Minibinder design against UPF0145 protein Nmul_A0734

The target is UPF0145 protein Nmul_A0734 from Nitrosospira multiformis.

Target sequence: MQLTTTPGIDGKRITRYCGVVAGEAVLGANIFKDLFAGIRDLVGGRSGTYEKELQRARDIALEELQQRAHDLGANAVVGIDIDYEVLGKENGMLMVSASGTAVIVE

Starting binder, the first template: QEREERLRRELYRFLRRSMKEMFRRIRRKIRKIADDSGDISDEEFEYLFQRARKVMRRIERKMRRAMRRILQ

This is the structural model for those sequences.
Amino acid sequence: MQLTTTPGIDGKRITRYCGVVAGEAVLGANIFKDLFAGIRDLVGGRSGTYEKELQRARDIALEELQQRAHDLGANAVVGIDIDYEVLGKENGMLMVSASGTAVIVE
Amino acid sequence: QEREERLRRELYRFLRRSMKEMFRRIRRKIRKIADDSGDISDEEFEYLFQRARKVMRRIERKMRRAMRRILQ
């Protein structure tokens, strides 16, 4: 499965439009409580923990998107956009989404 | 001309269907986290979900723009 943010894939032609696909992950409200607690503890340098959680969420969203594209018989997803959004404040959540157009290229 | 217009209409139908499905999945995911937390009221759940709806509308607009570029 080829994935790209661009409208097409160099050297290939879109021969079929299979559908629109998306994947998403949501990280829970306690992340913000742990983030603030971790920052206080992190006068010793633990900033990488939350980056790893964000990367895991991004990977989940992309895996879901890929599986849905595969289920439609596509071999590529073009026009991929990845979005990160905080929902709420103290009891907030983080939403990571990936969306794109599933196609067949040759 | 008619083939391209038909394709554009079909892709917009795909987009609306995909966004409705994403909407349902995100509601379930937010509900699960809220239930597991035990610290998020039904009112807070609805607020978080309404925020997610605004994000999904932004995603839909971005996708519509991307589809115009793909079809060129």

Nothing here has been tested at the bench, and all structures and effects on binding are a model's predictions.

Trial 1, L7->M/L15->F/M63->Q, underperforms the template in silico by a wide margin. In the binder's first helix, M7 only grazes target Y17, where leucine packs, while F15 keeps the contact with target V20. In the second helix, Q63 hydrogen bonds to target S99 but gives up methionine's packing on target V20 and G100. Looser packing across these strands may be the cost, though no single swap can be blamed.

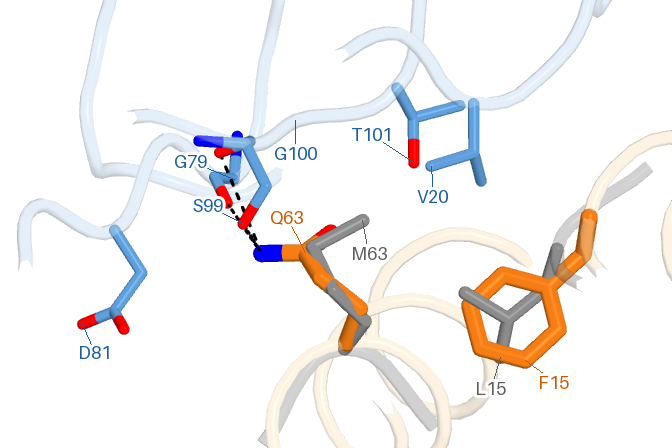
M63->Q and L15->F near target V20, S99 and G100, with old side chains in gray, new ones in orange and target residues in blue. Dashes in these pictures mark polar contacts in a single prediction; the text follows the consensus of the predictions, so the two can differ.

In trial 2, R25->Y/R69->Y/L71->R is computed to be strongly unfavorable. The variant cannot be placed reliably on the target, so its contacts are unknown. In the template, binder R25 forms a salt bridge with target E24 and a hydrogen bond to the target backbone at A22, while binder R69 and L71 rest on target P7 and Y17, respectively. Tyrosine cannot supply that salt bridge, which may be part of the problem.

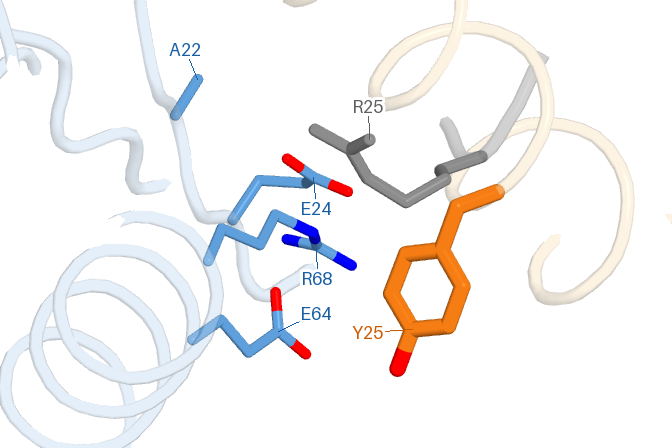
R25->Y laid onto the template's pose, beside target A22, E24, E64 and R68.

Trial 3 makes K29->E/R51->M and underperforms in silico. Binder K29 pairs with target E24 and E64, whereas E29 puts a negative charge beside target E24, although it finds a hydrogen bond to the target backbone at V26. Binder M51 still lies against target L87 and also reaches G88. The charge reversal looks like the more probable cause.

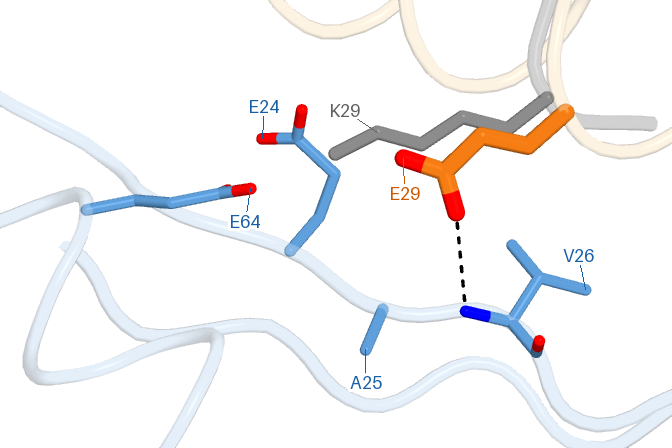
K29->E with target E24, V26 and E64.

For trial 4, R25->H/K29->W/I70->V, the computed effect is heavily unfavorable. No dependable binding arrangement emerges. The swaps remove the binder's salt bridges to target E24 and E64 and shorten the side chain that covers target P7, Y17 and V78. Leaving those glutamates without positive partners is a plausible explanation.

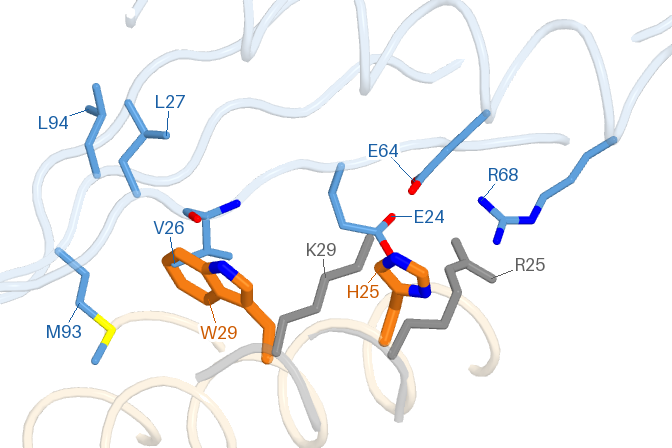
K29->W and R25->H laid onto the template's pose, near target E24, V26, E64 and R68.

Trial 5 combines S18->M/R25->E and greatly underperforms in silico. Binder M18 spreads over target V20, V21 and A22 but loses serine's hydrogen bond to the V20 backbone. Binder E25 only brushes target E24 and R68, with neither arginine's salt bridge nor its backbone hydrogen bond. The added nonpolar contact apparently cannot make up for these polar losses.

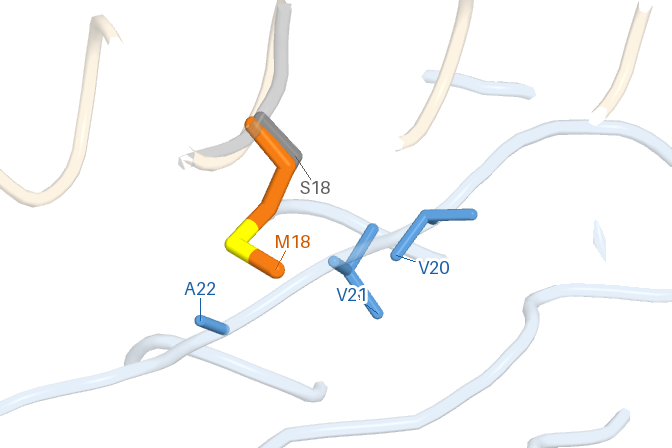
S18->M beside target V20, V21 and A22.

Trial 6, L7->I/M63->Q, outperforms the template in silico. Binder I7 packs against target Y17 as leucine does. Binder Q63 trades methionine's contact with target V20 and G100 for hydrogen bonds to the target's S99 side chain and its backbone at G79 and S99, polar groups that an amide is well suited to meet. Binder M67 now covers target V20, and binder R51 pairs with target E85. Since Q63 also appears in trial 1, that loss more likely stems from binder M7 or F15. Both swaps from trial 6 enter the template.

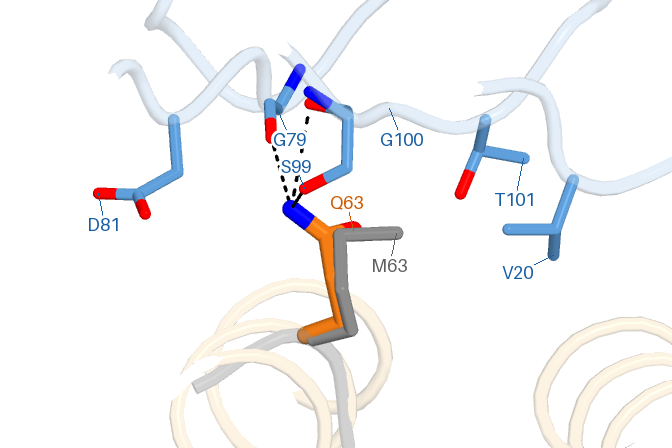
M63->Q among target V20, G79, S99 and G100.

With L15->K/S18->A, trial 7 is computed to be highly unfavorable against the new template. Both original residues sit on target V20. Binder K15 makes no lasting contact with the target, and binder A18 hardly reaches V20 and has no hydroxyl to bond with its backbone. Together with trial 5, this suggests that the serine's hydrogen bond matters, though the lost leucine packing may count too.

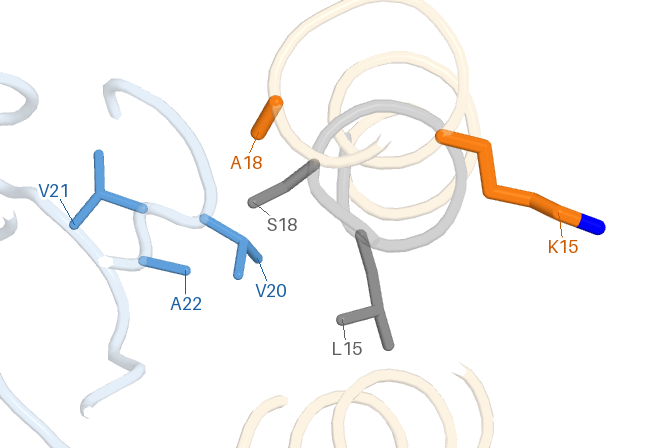
S18->A and L15->K beside target V20, V21 and A22.

Trial 8 introduces L15->P/R25->F/V55->D and underperforms severely in silico. The model gives no trustworthy placement, so only general chemistry offers reasons. Proline tends to disrupt a helix, phenylalanine cannot form a salt bridge with target E24, and aspartate puts an acid where binder V55 lies against target E85 and M95.

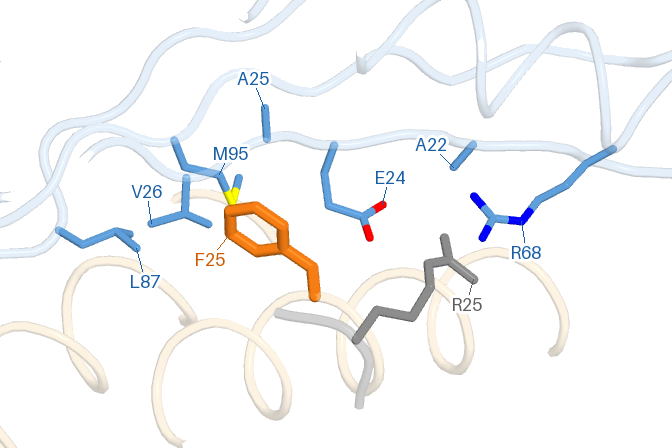
R25->F laid onto the template's pose, near target A22, E24 and R68.

The swaps of trial 9, R25->V/R51->Y/I70->L, are computed to be very unfavorable. Again the complex is too uncertain to read. In the template, binder R25 and R51 pair with target E24 and E85, respectively, and binder I70 sits on target P7 and V78. Removing the arginines seems a larger disturbance than exchanging isoleucine for leucine, but the trial does not separate them.

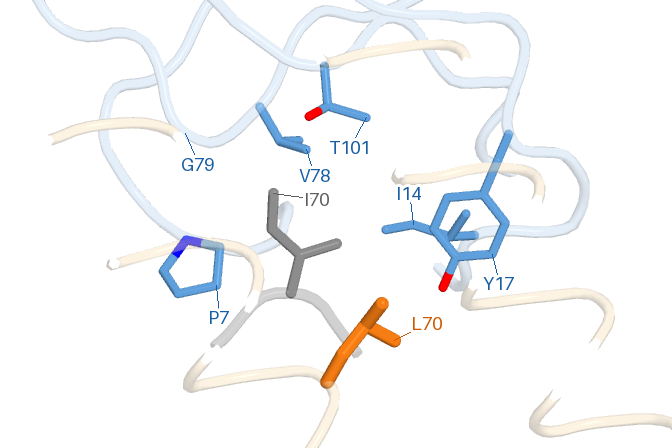
I70->L laid onto the template's pose, near target P7, Y17 and V78.

Trial 10, R58->N/I70->W, underperforms in silico by a large margin. Binder R58 bridges target D83 and E85, while the shorter, neutral N58 holds no stable contact. Binder W70 keeps target P7 and V78 and adds I14 and Y17, but binder I7, S18 and K29 each lose some packing. The missing charge, a shift forced by the bulky ring, or both could be responsible.

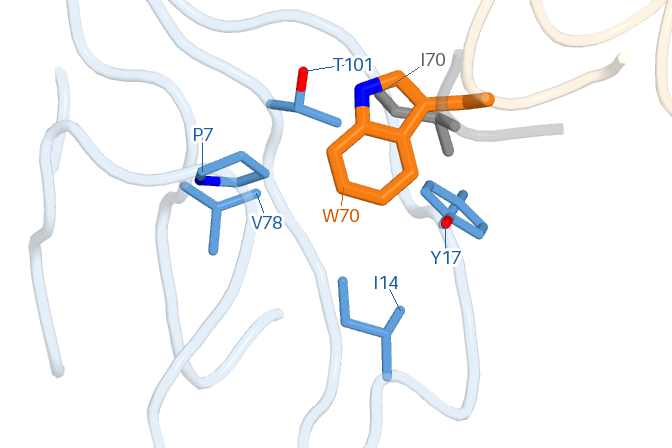
I70->W with the template laid onto the variant's pose, near target P7, I14, Y17 and V78.

In trial 11, L11->A/I59->D/R69->L is computed to be strongly unfavorable. Binder I59 lies against target D83, and aspartate in its place brings a negative charge close to target D81 and D83. Binder A11 still contacts target Y17, while binder L69 lets go of target P7. Repulsion from the acidic strand is a likely contributor.

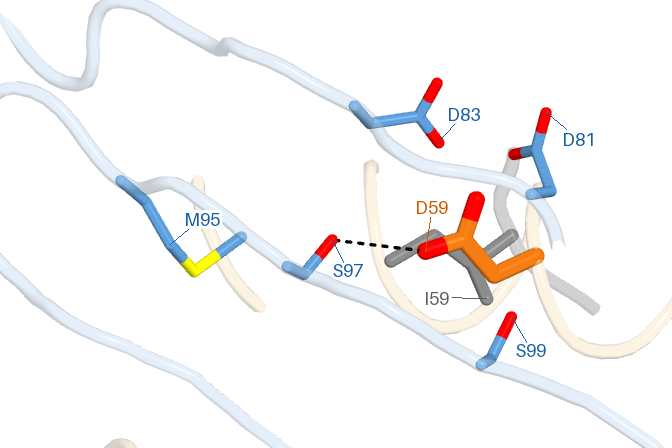
I59->D near target D81, D83, S97 and S99.

Trial 12 pairs A52->Q/V55->D and falls far short of the template in silico. Binder position 52 is marginal either way, skimming target L87 as alanine and target M95 as glutamine. Binder D55 replaces valine's packing on target E85 and M95 with a like charge next to E85. As in trial 11, an acid facing this strand appears to be poorly tolerated.

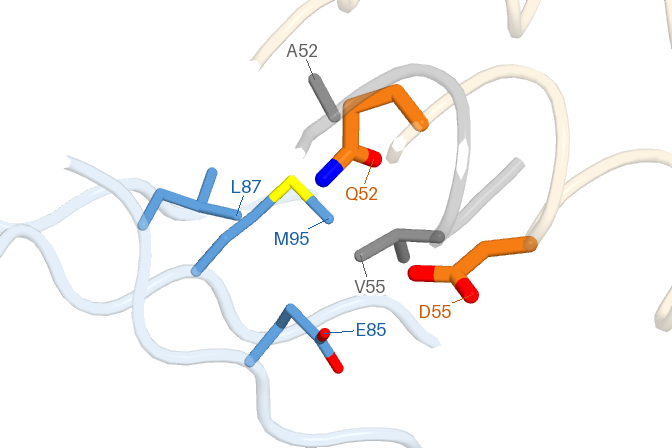
V55->D and A52->Q beside target E85, L87 and M95.

Trial 13, M22->H/L48->K/M67->I, is computed to be favorable. Binder H22 retains methionine's packing on target A22 and E24 and adds hydrogen bonds to target E24 and S97. Binder K48 still lies along target L87 and M93, and its amine bonds to the target backbone at L87 and N91. Binder I67 touches target V20 more lightly than methionine does, while binder L11, F14 and I70 gain packing. Adding hydrogen bonds while keeping nonpolar contact may explain the gain, though the swaps are not isolated here. All three join the template.

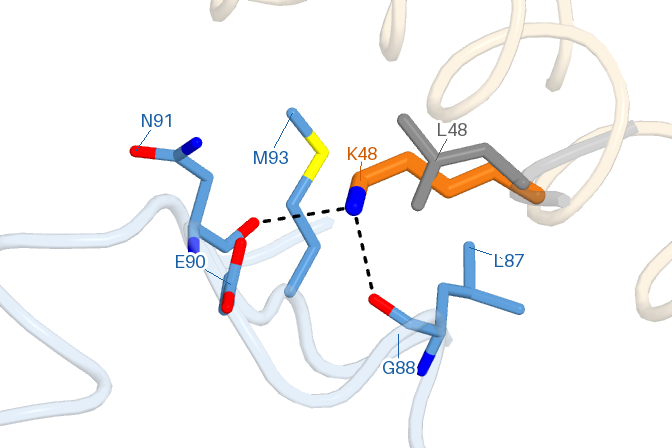
L48->K near target L87, N91 and M93.

Against this template, trial 14, R25->Y/A34->Q, underperforms sharply in silico. Binder Y25 merely grazes target E64, losing arginine's salt bridge to target E24 and its bond to the A22 backbone. Binder S18 also comes away from target V20. Binder position 34 gives up only a faint touch on target M93, so losing R25 is the likelier cause, in keeping with every earlier trial that replaces it.

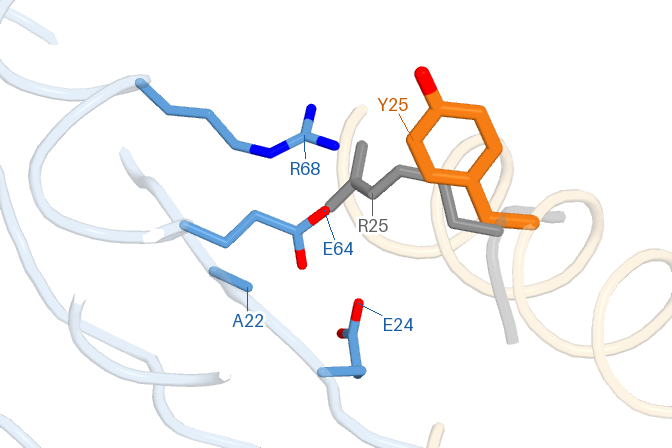
R25->Y beside target A22, E24, E64 and R68.

Trial 15 makes I67->L/L71->M and comes out about level in silico. Binder L67 settles against target T101, which isoleucine only brushes, and binder M71 takes over leucine's contact with target Y17. Some packing by binder I7, L11 and S18 is lost. These two positions seem to accept similar nonpolar side chains, and the template is unchanged.

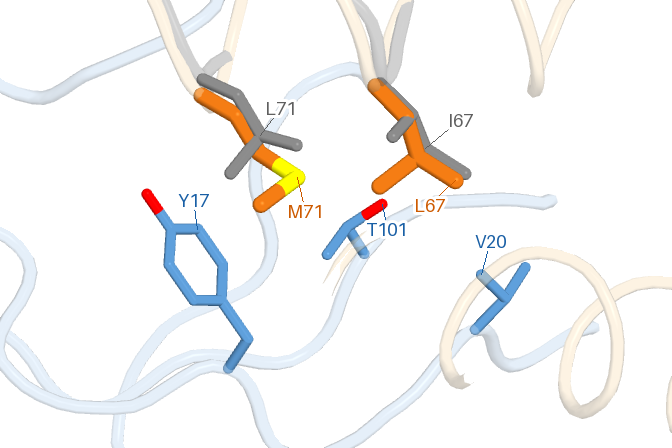
I67->L and L71->M near target Y17, V20 and T101.

For trial 16, F14->Q/K48->I, the computed effect is roughly neutral. Binder F14 packs against target G19, V20 and L72, whereas Q14 only skims target C18, G19 and V20. Binder I48 keeps target L87 and M93 without lysine's hydrogen bonds. Neither the ring nor those bonds appear essential, unless the swaps offset each other. Neither swap is kept.

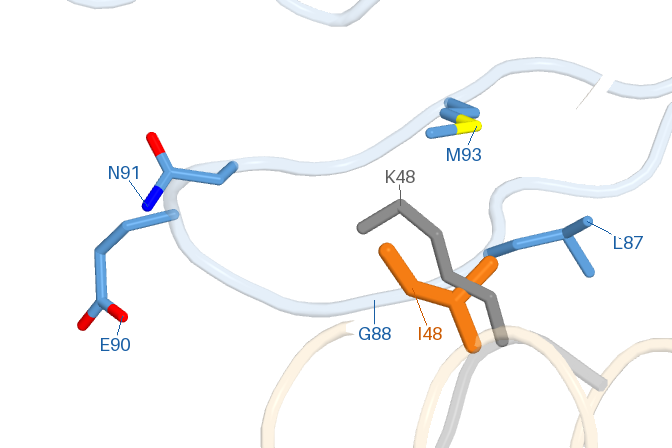
K48->I near target L87, N91 and M93.

Trial 17, L11->N/F14->I, is computed to be highly unfavorable. Binder L11 fits against target Y17, G19 and T101, and N11 retains only Y17. Binder I14 makes just glancing contact with target C18 and G19. Because trial 16 tolerates the loss of binder F14, suspicion falls on the polar asparagine in a largely nonpolar site, although isoleucine may carry its own cost.

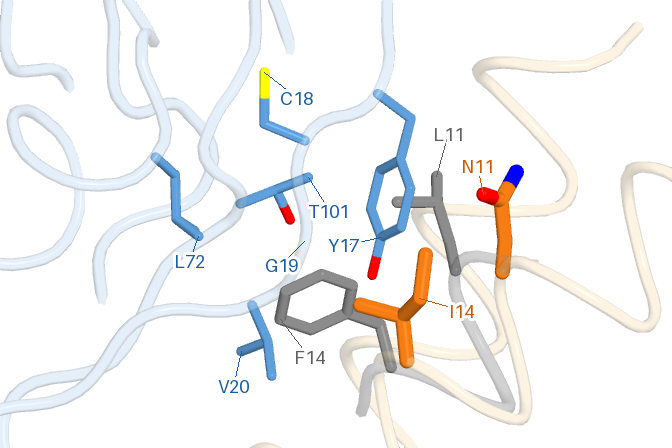
F14->I and L11->N near target Y17, G19, V20, L72 and T101.

With F14->Q/H22->M/K48->M, trial 18 performs about the same as the template in silico. Binder Q14 again touches the target lightly. Binder M22 keeps target A22 and E24, and binder M48 covers target L87, G88 and M93, but both lack their predecessors' hydrogen bonds. This weakens the idea that those bonds account for trial 13, whose gain the contacts do not fully explain. The template stays.

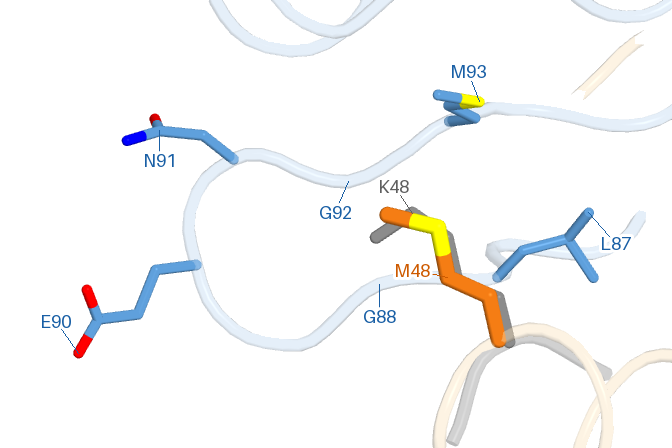
K48->M near target L87, G88, N91 and M93.

The best design overall is the template from trial 13, which carries L7->I/M22->H/L48->K/M63->Q/M67->I. It outperforms the starting binder in silico, and its interface is predicted with confidence.

Final binder: QEREERIRRELYRFLRRSMKEHFRRIRRKIRKIADDSGDISDEEFEYKFQRARKVMRRIERKQRRAIRRILQ

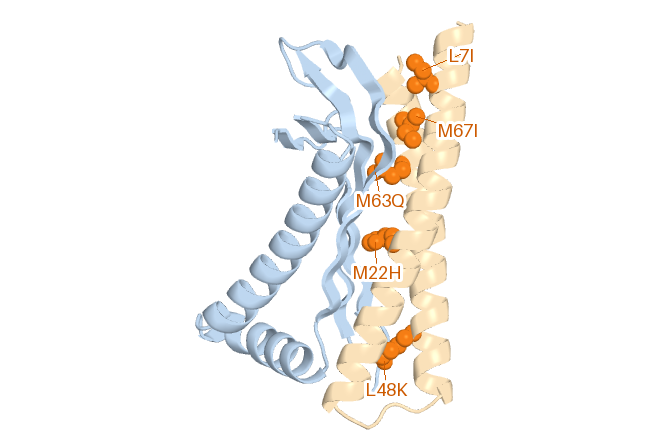
The final complex, with the target in pale blue, the binder in pale orange and the side chains that differ from the start as orange spheres.

The predictions favor a binder that meets this target's acidic side chains with positive charge. Binder R25 and K29 serve the patch at target E24 and E64, while binder R51, R58 and K62 line target D81, D83 and E85. The case is strongest for R25, since every variant lacking it is computed to be far worse, although it is never changed alone.

The favored designs also keep nonpolar side chains at binder positions 7, 11, 15, 70 and 71 around target Y17, V20 and V78, and at 26, 30, 33 and 55 around target V26, M93 and M95. They use a small hydrogen bond donor, binder S18, for the target backbone at V20, and an amide, binder Q63, for target G79 and S99. There is more freedom elsewhere on the binder, with comparable predictions for F or Q at 14, H or M at 22, K, I or M at 48, I or L at 67, and L or M at 71.

The predictions argue against acids at binder positions 25, 29, 55 and 59, against giving up S18 or R58, and against replacing the leucines at 11 and 15. Bulkier residues such as binder M18 and W70 touch more of the target, yet the variants carrying them lose salt bridges and fare far worse in silico. Each of these preferences is inferred from swaps made in combination.